The target was sepiapterin reductase from Autobranchia.

Target sequence: MAAADSGIFSRKACVVVTGASRGLGKSVAKIFATKFPESSLFILLARNLTDLEAVKAEIRENMPTLKVAVKKFDQGNLDQAIFDSLFDTVFEEYGVSPNDFEQSVIVHNAGTLGDNTKYASQLSDVATVQRNFDVNVSGMILLNSGFLRKFSNSSKGRLIVNLSSLVAVQPVSSFSLYCTGKAARDMFFRVMAAEDPSIRVLNYAPGPCETDMQKACREDTVDCTTRDMFQAMHREGNTLDCDTSIAKLVELLRLDQYDSGAHIDFFDDIGGHVAKTSLNQ

Starting binder sequence: SLKLFFLLLFRLFLRYQHFRDVERAIQQVLDVTGDDDLDDEDVRRRIRRILWKAYKKFKRKSDDSDDDDDAEDLKEIIKILKAMLKALEKN

A model of the two together, with the target as the first chain:
């Protein structure tokens, strides 16, 4: 009967997951819930409250005493009052405060693909472009800042995981809005890591996981070679399972050997590449 | 397995498609996979031929190159191509 000796997963935590109702976010929520102490608090954010309640129910089947708050949250709705009050509302509801936790974790998974039906030179719809950056960048920044204002004690653990993509560092035809948004997020968190060594930051690229976003990639992408690649991957179940990718994320966090601000891809070797792949430029 | 093969093909495409010989090999593989069942040995043989041709070109470039940046990329491309060939082996 071995004690869990991974530092990050053995401590009472407040864990926030955005886009938690499906896909990678659901996998993060369900898998992380099995790793942290049952005294922890999970805060699950997504637009679909019904789906969030289902995720909560699934988690509590295996972890019946774990505190799981679900909140309907549209990251693209840039209402400062929501960002200022969201966490306090949960803390009051559950009778907790930030100081009750030995660490805080936020996993930034919420995001949208944008419009893959057009090449970059053909983007002309203001609302489409604005919404993409509101969800993927502006709202993420404002939520992240609100989280850090609540968890401001630098003597406690603070972990930020940005679910990134290879397209944050490599261009892909048809993916101009998505590439741009992911690149912006990656750089924002690299700056944060440089500014504050007391905050651990990981940009994790999960690989081509089977999600609704992956389906849009193979159906809607305007560039035929890129579309054909996604279709080839889907054919006969060749996409990556979300749980498989998140299991690798768990191992990366457990080892805790990556440089803060690193961009690490599912395909990167664990442990041996941490220093070399940290800036991936 | 075919799952590993396609994950490696995807990695090669996204990371190294700026190398002309990689882009060409990927397009040739995609053309073949768009036509037929990958359980067909003739289809697998055609794909292996494409990958072996690319592998030999990059192996030769790697043997001739002393540029540290190109050398790392060439080594990784060679590693991926070898793994893809292995993933297509039956048994």
């Amino acid at each position: 009967m071995a004690a869990a000796d991974s530092g990050i997963f053995s401590r009472k935590a407040c864990v926030v997951v955005t886009g938690a109702s499906r896909g990678l976010g659901k996998s993060v929520a369900k898998i992380f819930a099995t790793k942290f102490p049952e005294s922890s608090l999970f805060i699950l954010l997504a637009r679909n409250l019904t789906d969030l309640e289902a995720v909560k129910a699934e988690i509590r089947e295996n972890m019946p005493t774990l505190k799981v708050a679900v909140k309907k949250f549209d990251q693209g709705n840039l209402d400062q009052a929501i960002f200022d009050s969201l966490f306090d509302t949960v803390f009051e509801e559950y009778g907790v405060s930030p100081n009750d936790f030995e660490q805080s974790v936020i996993v930034h998974n919420a995001g949208t693909l944008g419009d893959n039906t057009k090449y970059a030179s053909q983007l002309s719809d203001v609302a489409t472009v604005q919404r993409n950056f509101d969800v993927n960048v502006s709202g993420m920044i404002l939520l992240n800042s609100g989280f850090l204002r609540k968890f401001s004690n630098s003597s406690k653990g603070r972990l930020i995981v940005n679910l990134s993509s290879l397209v944050a560092v490599q261009p892909v035809s048809s993916f101009s809005l998505y590439c741009t948004g992911k690149a912006a997020r990656d750089m924002f968190f690299r700056v944060m890591a440089a500014e504050d060594p007391s905050i651990r930051v990981l940009n994790y690229a999960p690989g081509p996981c089977e999600t609704d976003m992956q389906k849009a990639c193979r159906e809607d992408t305007v560039d035929c070679t890129t579309r054909d690649m996604f279709q080839a991957m889907h054919r006969e179940g060749n996409t990556l399972d979300c749980d498989t990718s998140i299991a690798k994320l768990v191992e990366l966090l457990r080892l805790d050997q990556y440089d803060s601000g690193a961009h690490i891809d599912f395909f990167d070797d664990i442990g041996g590449h941490v220093a070399k792949t940290s800036l991936n430029q | 397995s075919l799952k590993l093969f396609f994950l490696l093909l995807f990695r090669l495409f996204l990371r190294y498609q700026h190398f002309r010989d990689v882009e060409r090999a990927i397009q040739q593989v995609l053309d073949v996979t768009g036509d037929d069942d990958l359980d067909d040995e003739d289809v697998r043989r055609r794909i292996r031929r494409i990958l072996w041709k690319a592998y030999k070109k990059f192996k030769r470039k790697s043997d001739d190159s002393d540029d540290d940046d190109d050398a790392e990329d060439l080594k990784e491309i060679i590693k991926i191509l070898k793994a893809m060939l292995k993933a297509l082996e039956k048994n």

All structures and effects on binding described here came from computational prediction of the interface, not from measurement.

## Round 1: L2Q and L14R

Introduced into the starting binder, L2Q and L14R were predicted to be a neutral change for binding. Both lay in the binder's first helix. Leu2 had only grazed the target's Asn238, whereas Gln2 hydrogen-bonded to the target's Glu236. Leu14 had rested on the target's Leu166 and Val172; Arg14 kept Leu166 but exchanged Val172 for Phe267 and a salt bridge to Asp265. The binder shifted, and its Phe6 and Phe10 each lost some packing, which may have offset the new polar contacts. The starting design remained the running best.

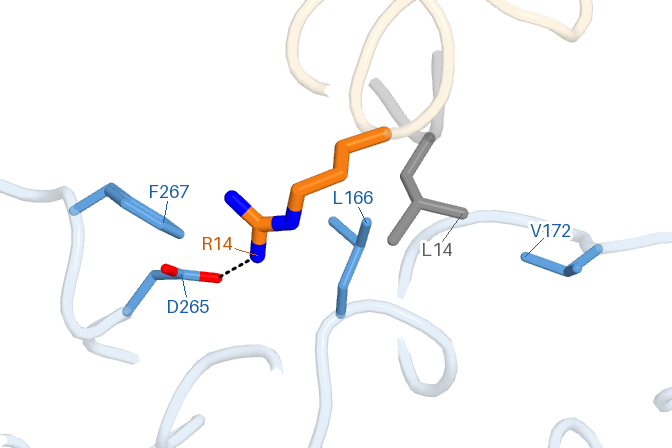
L14R beside target residues Leu166, Val172, Asp265 and Phe267, with the old side chain gray, the new one orange and the target's residues blue. Here and below, any dashes link polar atoms that lie close in one sampled model; some don't hold up in repeat predictions, and the text doesn't count them.

## Round 2: K3E, F10L and L30Q

In silico, K3E, F10L and L30Q together lowered affinity for the target, and they were discarded. In the binder's first helix, Lys3 had lain against the target's Asn238, and Phe10 against its Pro208, Met229, Phe230 and Met233. Leu30, in the second helix, had also covered Met229. The variant could not be placed reliably, so its contacts were unknown. A smaller residue at 10 and a polar one at 30 could each have covered this hydrophobic patch less well, although the charge reversal at 3 may also have contributed.

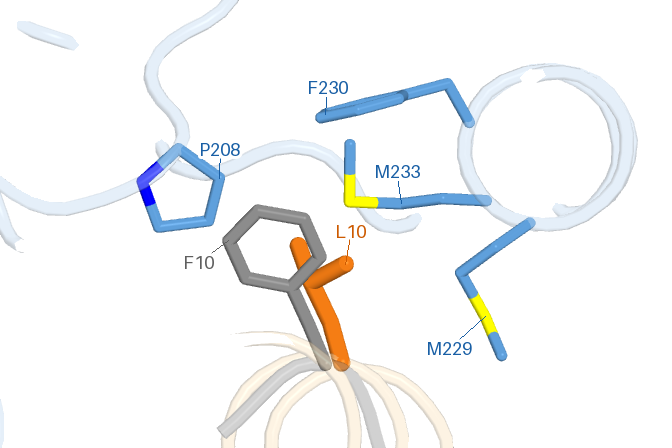
F10L with target residues Pro208, Met229, Phe230 and Met233.

## Round 3: L2R

The predicted binding outcome for L2R, with the running best as the point of comparison, was a gain. Where leucine had scarcely reached the target's Asn238, arginine formed a salt bridge with Glu236, a pairing suited to its length and positive charge. The binder's Lys3, Gln17 and Glu23 also gained hydrogen bonds, while its Arg11 lost salt bridges to the target's Asp265 and Asp268. Because the mutation was made alone, the gain belonged to it, most plausibly through the new ion pair. L2R was carried forward.

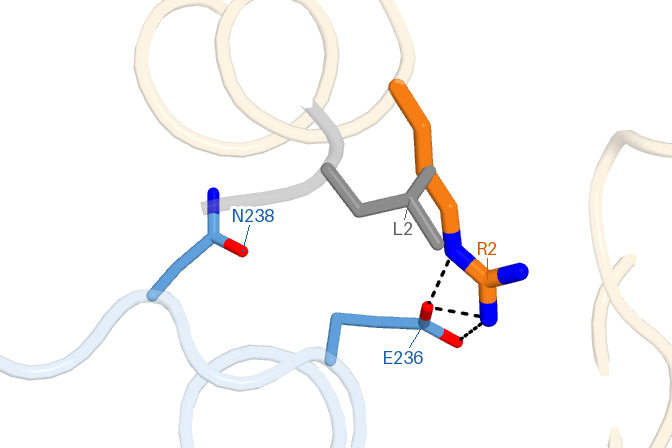
L2R with target residues Glu236 and Asn238.

## Round 4: K3Y and F6S

Relative to the running best, K3Y and F6S made the design a far poorer predicted binder, and neither was kept. The binder's Lys3 had made a backbone hydrogen bond with the target's Asn238, and Phe6, one helical turn along, had packed against Ala232, Glu236 and Asn238. No dependable model of the new complex emerged. Serine offers little of a phenyl ring's surface, making F6S a likely cause, but the bulky Tyr3 could not be excluded.

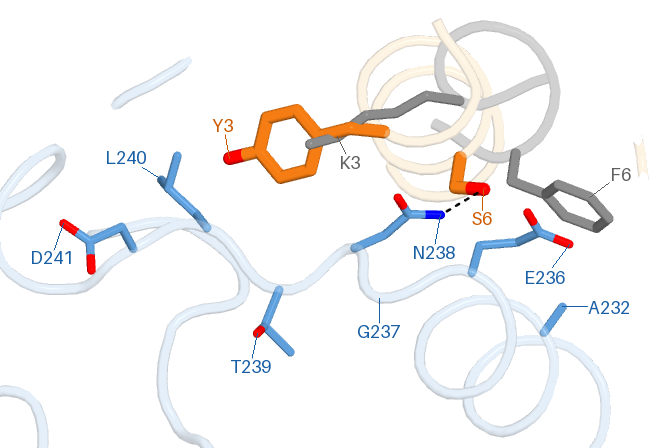
F6S and K3Y with the target's Ala232 and the stretch from Glu236 to Asp241.

## Round 5: K3S, F6W and L7F

Introduced together, K3S, F6W and L7F were a neutral change for predicted binding. Ser3 lost the backbone hydrogen bond to the target's Asn238, while Trp6 retained phenylalanine's contacts with Ala232, Glu236 and Asn238. The binder's Leu7 had only brushed Asn238, but Phe7 packed against it and reached Met233, Leu240 and Phe267. A larger aromatic ring thus appeared tolerable at position 6, although the added packing at 7 brought no net benefit in this combination. The running best was unchanged.

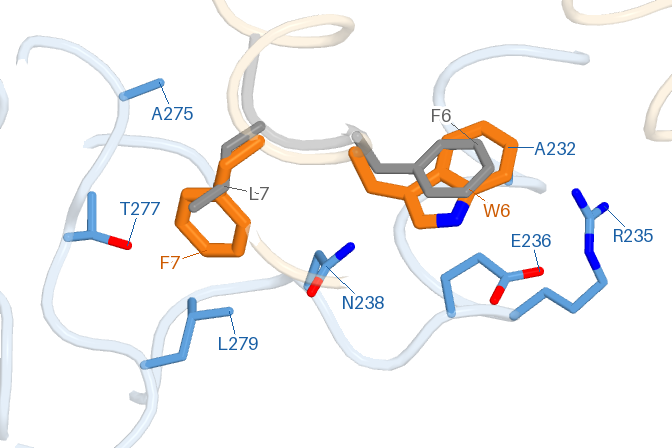
F6W and L7F with target residues including Ala232, Glu236, Asn238 and Leu279.

## Round 6: F6L

In silico, F6L alone sharply lowered affinity for the target and was rejected. With the ring that had lain on the target's Ala232, Glu236 and Asn238 replaced, the binder no longer took up a well-defined position. Leucine is also hydrophobic, so that property was evidently insufficient. Taken with the serine and tryptophan variants, this suggested that position 6 needed a broad, flat aromatic face.

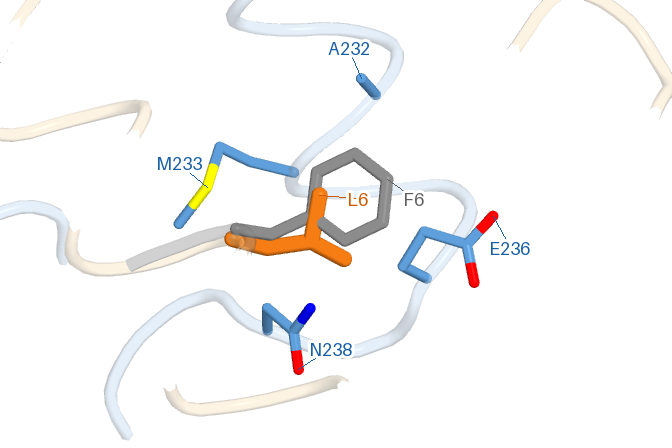
F6L with target residues Ala232, Met233, Glu236 and Asn238.

## Round 7: R11Y and G34A

For R11Y and G34A, the computed binding outcome against the running best was a gain. The binder's Arg11, without its salt bridges since round 3, had made only slight contact with the target's Phe267. Tyr11 packed against both Phe267 and Leu166, nonpolar partners suited to its ring. Ala34, in the second helix, remained as marginal to the target's Arg235 as glycine had been, although alanine generally stabilizes helices. The binder also shifted, losing the hydrogen bonds gained in round 3, so the benefit could not be assigned to a single cause. Both mutations were carried forward.

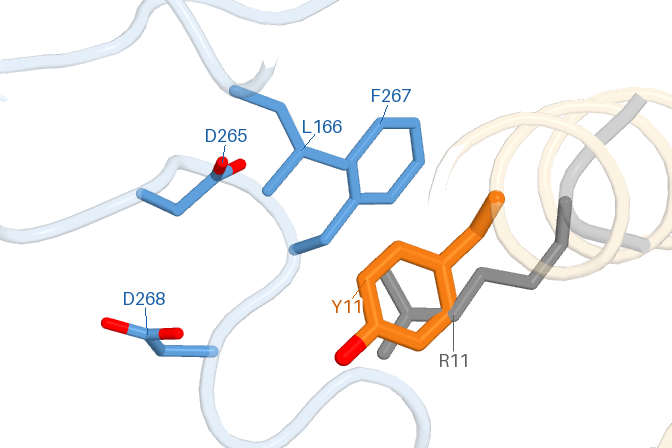
R11Y with target residues Leu166, Asp265, Phe267 and Asp268.

## Round 8: R2E, K3T and L7R

Compared with the running best, R2E, K3T and L7R yielded a poorer predicted binder, and all were dropped. Glu2 lost the salt bridge to the target's Glu236, as expected for a like charge, and Thr3 only skimmed Asn238, on which lysine had packed. The binder's Leu7, by then resting on the target's Pro208 and Phe267, became an arginine that lay against Ile270 instead. The result agreed with a preference for positive charge at position 2, but the lost nonpolar packing at 7 could also have explained it.

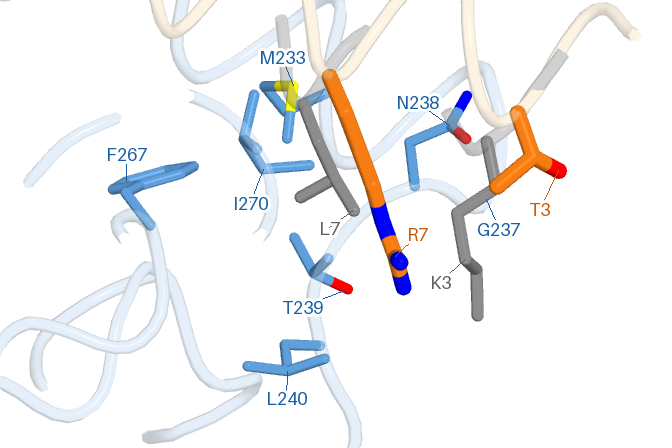
L7R and K3T with target residues including Met233, Asn238, Phe267 and Ile270.

## Round 9: F6L and F13I

Introduced into this binder, F6L and F13I were a severe setback for predicted binding and were not retained. The binder's Phe6 had packed on the target's Glu236 and Asn238, and Phe13, further along the same helix, on Thr226 and Met229. With both rings replaced by aliphatic side chains, the complex could not be modelled with confidence. Since F6L had already been very damaging alone, little could be inferred about Ile13.

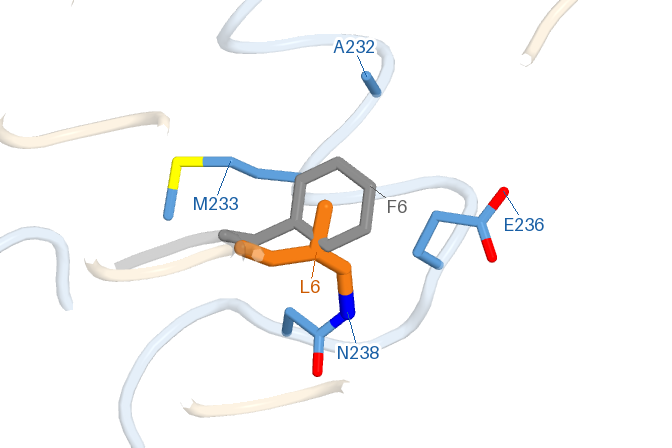
F6L shown against the target's Ala232, Met233, Glu236 and Asn238.

## Round 10: L14E and L30Y

In silico, L14E and L30Y greatly lowered affinity for the target, leaving the running best in place. The binder's Leu14 had contacted the target's Leu166 and Val172, and Leu30 its Asp228 and Met229; the variant had no reliable placement. Arginine at 14 had found a partner in the target's Asp265 in round 1, whereas glutamate would bring an unpaired, possibly repelled, charge to a nonpolar site. Tyr30 might equally have been too bulky beside Met229.

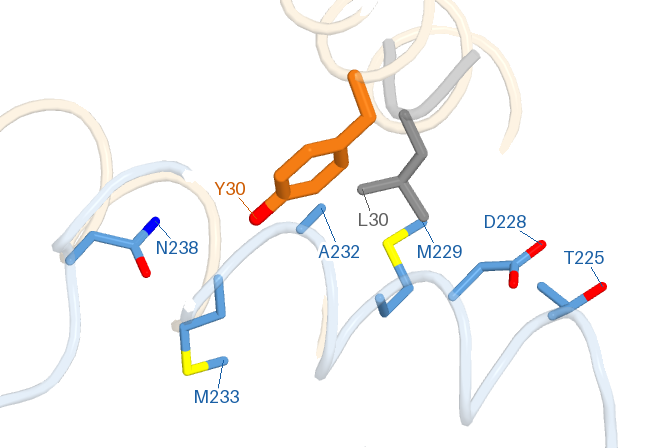
L30Y with target residues including Thr225, Asp228, Met229 and Ala232.

## Round 11: L14M and R15K

With the running best as the reference, the predicted outcome for L14M and R15K was a gain. Met14 kept leucine's contact with the target's Val172 and exchanged Leu166 for Phe230, perhaps because its unbranched, flexible chain could reach further. Lys15 preserved arginine's packing on the target's Gln170 and took up Leu166. A close approach between the binder's Asp31 and the target's similarly charged Asp228 also disappeared, though it later returned. Both mutations were carried forward, their separate contributions unresolved.

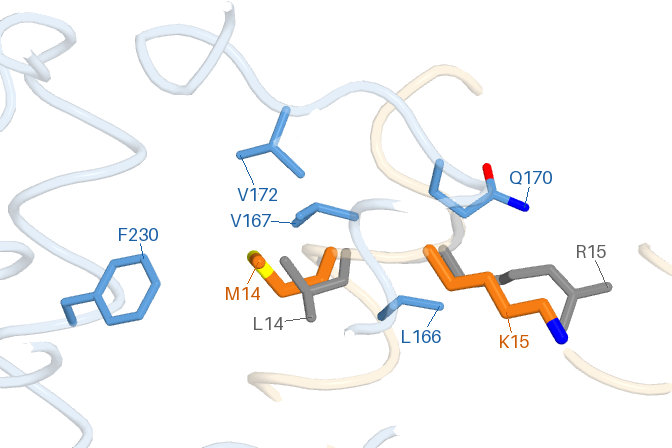
L14M and R15K with target residues Leu166, Val167, Gln170, Val172 and Phe230.

## Round 12: L7V, F13Y and K79L

Relative to the running best, L7V, F13Y and K79L made the design a better predicted binder, and all were adopted. Tyr13 kept phenylalanine's packing on the target's Thr225, Thr226 and Met229 while adding hydrogen bonds to Asp223 and Thr226, including the latter's backbone. Its hydroxyl appeared well matched to this polar edge. In the binder's fourth helix, Lys79 had lacked a steady contact, but Leu79 packed on the target's Val274. Val7 retained Phe267 while giving up leucine's contacts with Pro208, Met233, Leu240 and Leu279. Extensive packing at 7 therefore seemed dispensable, though none of these mutations was tested alone.

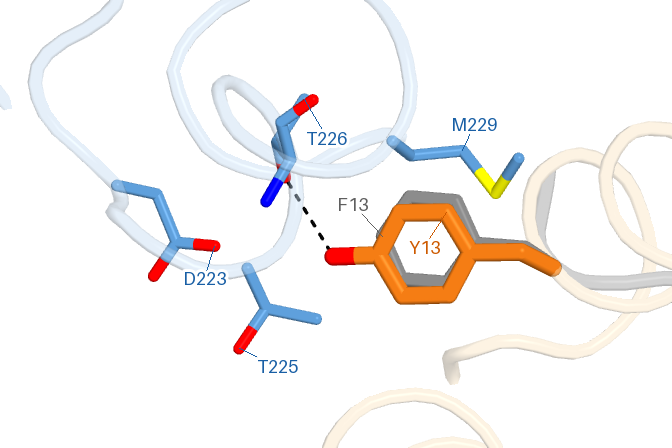
F13Y with target residues Asp223, Thr225, Thr226 and Met229.

## Round 13: F10Y, Q27K and A83L

Introduced together, F10Y, Q27K and A83L were a setback for predicted binding and were discarded. Tyr10 touched the same target residues as phenylalanine, namely Pro208, Met229, Phe230, Met233 and Phe267, but brought a hydroxyl into nonpolar surroundings. In the binder's second helix, Lys27 lost glutamine's hydrogen bond to the target's Thr225, and Glu23 lost its bond to that residue too. In the fourth helix, Leu83 packed on the target's Ile270, whereas alanine had only grazed Val274 and Thr277. The unpartnered hydroxyl or the lost hydrogen bonds may have outweighed this addition.

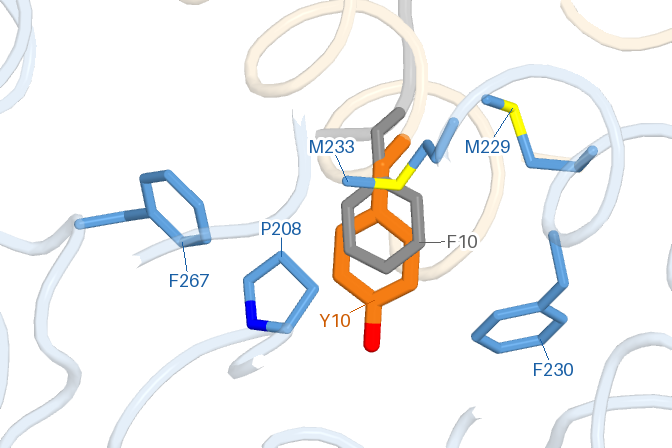
F10Y with target residues Pro208, Met229, Phe230, Met233 and Phe267.

## Round 14: K3Q and M14I

In silico, K3Q and M14I markedly lowered affinity for the target, and neither was kept. Gln3 engaged the target more closely than lysine had, with backbone-mediated hydrogen bonds to Asn238 and Thr239. Ile14 kept the target's Val172 but traded Phe230 for Leu166. Nearby, the binder's Tyr13 lost its hydrogen bonds to Asp223 and the Thr226 backbone, and elsewhere its Asp37 approached the target's Glu236. Leucine had been tolerated at 14 with the same partners as isoleucine, so branching close to the backbone may have disturbed the local fit, although Gln3 could have shared responsibility.

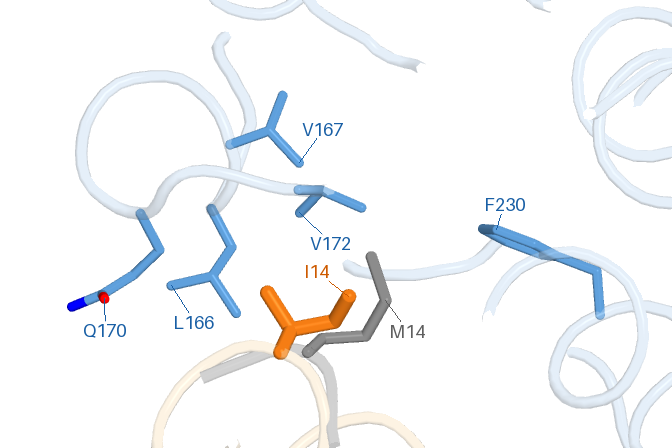
M14I with target residues Leu166, Val167, Gln170, Val172 and Phe230.

## Round 15: F10Y and T33N

The computed binding outcome for F10Y and T33N, set against the running best, was a loss, and both were rejected. Tyr10 again preserved phenylalanine's contacts with the target's Pro208, Met229, Phe230, Met233 and Phe267. In the binder's second helix, Thr33 had just reached the target's Arg235, and Asn33 brushed both Arg235 and Glu236. These contacts did not explain the decline. Its recurrence with F10Y suggested a cost for burying the hydroxyl, although that mutation was never isolated.

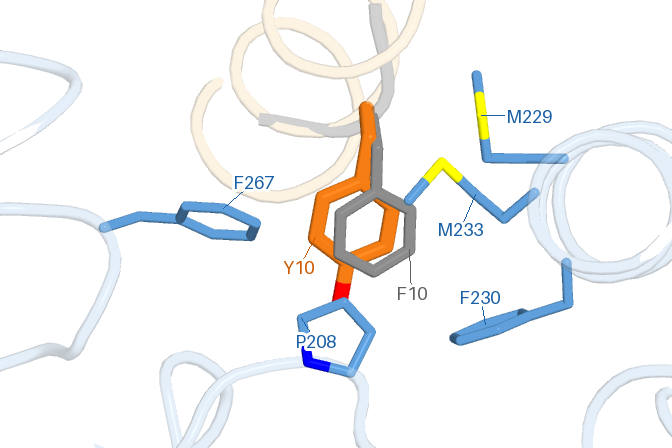
F10Y shown among the target's Pro208, Met229, Phe230, Met233 and Phe267.

## The final design and the target's preferences

The best design overall was that of round 12, carrying L2R, L7V, R11Y, F13Y, L14M, R15K, G34A and K79L. Its interface was modelled with confidence, and it was predicted to bind far better than the starting design.

Final binder sequence: SRKLFFVLLFYLYMKYQHFRDVERAIQQVLDVTADDDLDDEDVRRRIRRILWKAYKKFKRKSDDSDDDDDAEDLKEIILILKAMLKALEKN

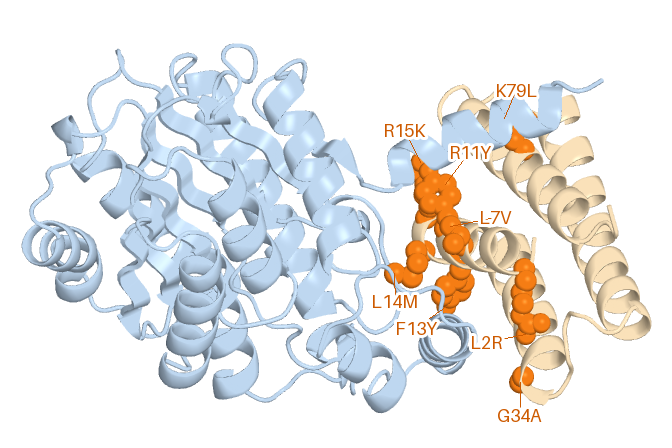
The whole final complex, with the target pale blue, the binder pale orange and the side chains that differ from the start as orange spheres.

The predictions favored an interface carried by the binder's first helix, with Phe10 on the hydrophobic patch around the target's Met229, Phe230 and Met233. The clearest preferences, each supported by a single mutation, were for an aromatic ring at position 6 and for arginine at 2, opposite the target's Glu236. Combined mutations supported tyrosine at 11 against Phe267, tyrosine at 13 beside Asp223 and Thr226, and methionine at 14 over Val172 and Phe230, with lysine at 15 and a modest nonpolar residue at 7. Outside this helix, the favored design kept Glu23 and Gln27 hydrogen-bonded to the target's Thr225, Leu30 on Met229 and Leu79 on Val274.

The predictions weighed most firmly against replacing the ring at position 6 with a smaller side chain. Less certainly, because other mutations accompanied them, they disfavored leucine or tyrosine at 10, glutamate or isoleucine at 14, glutamate at 2, arginine at 7, and glutamine or tyrosine at 30.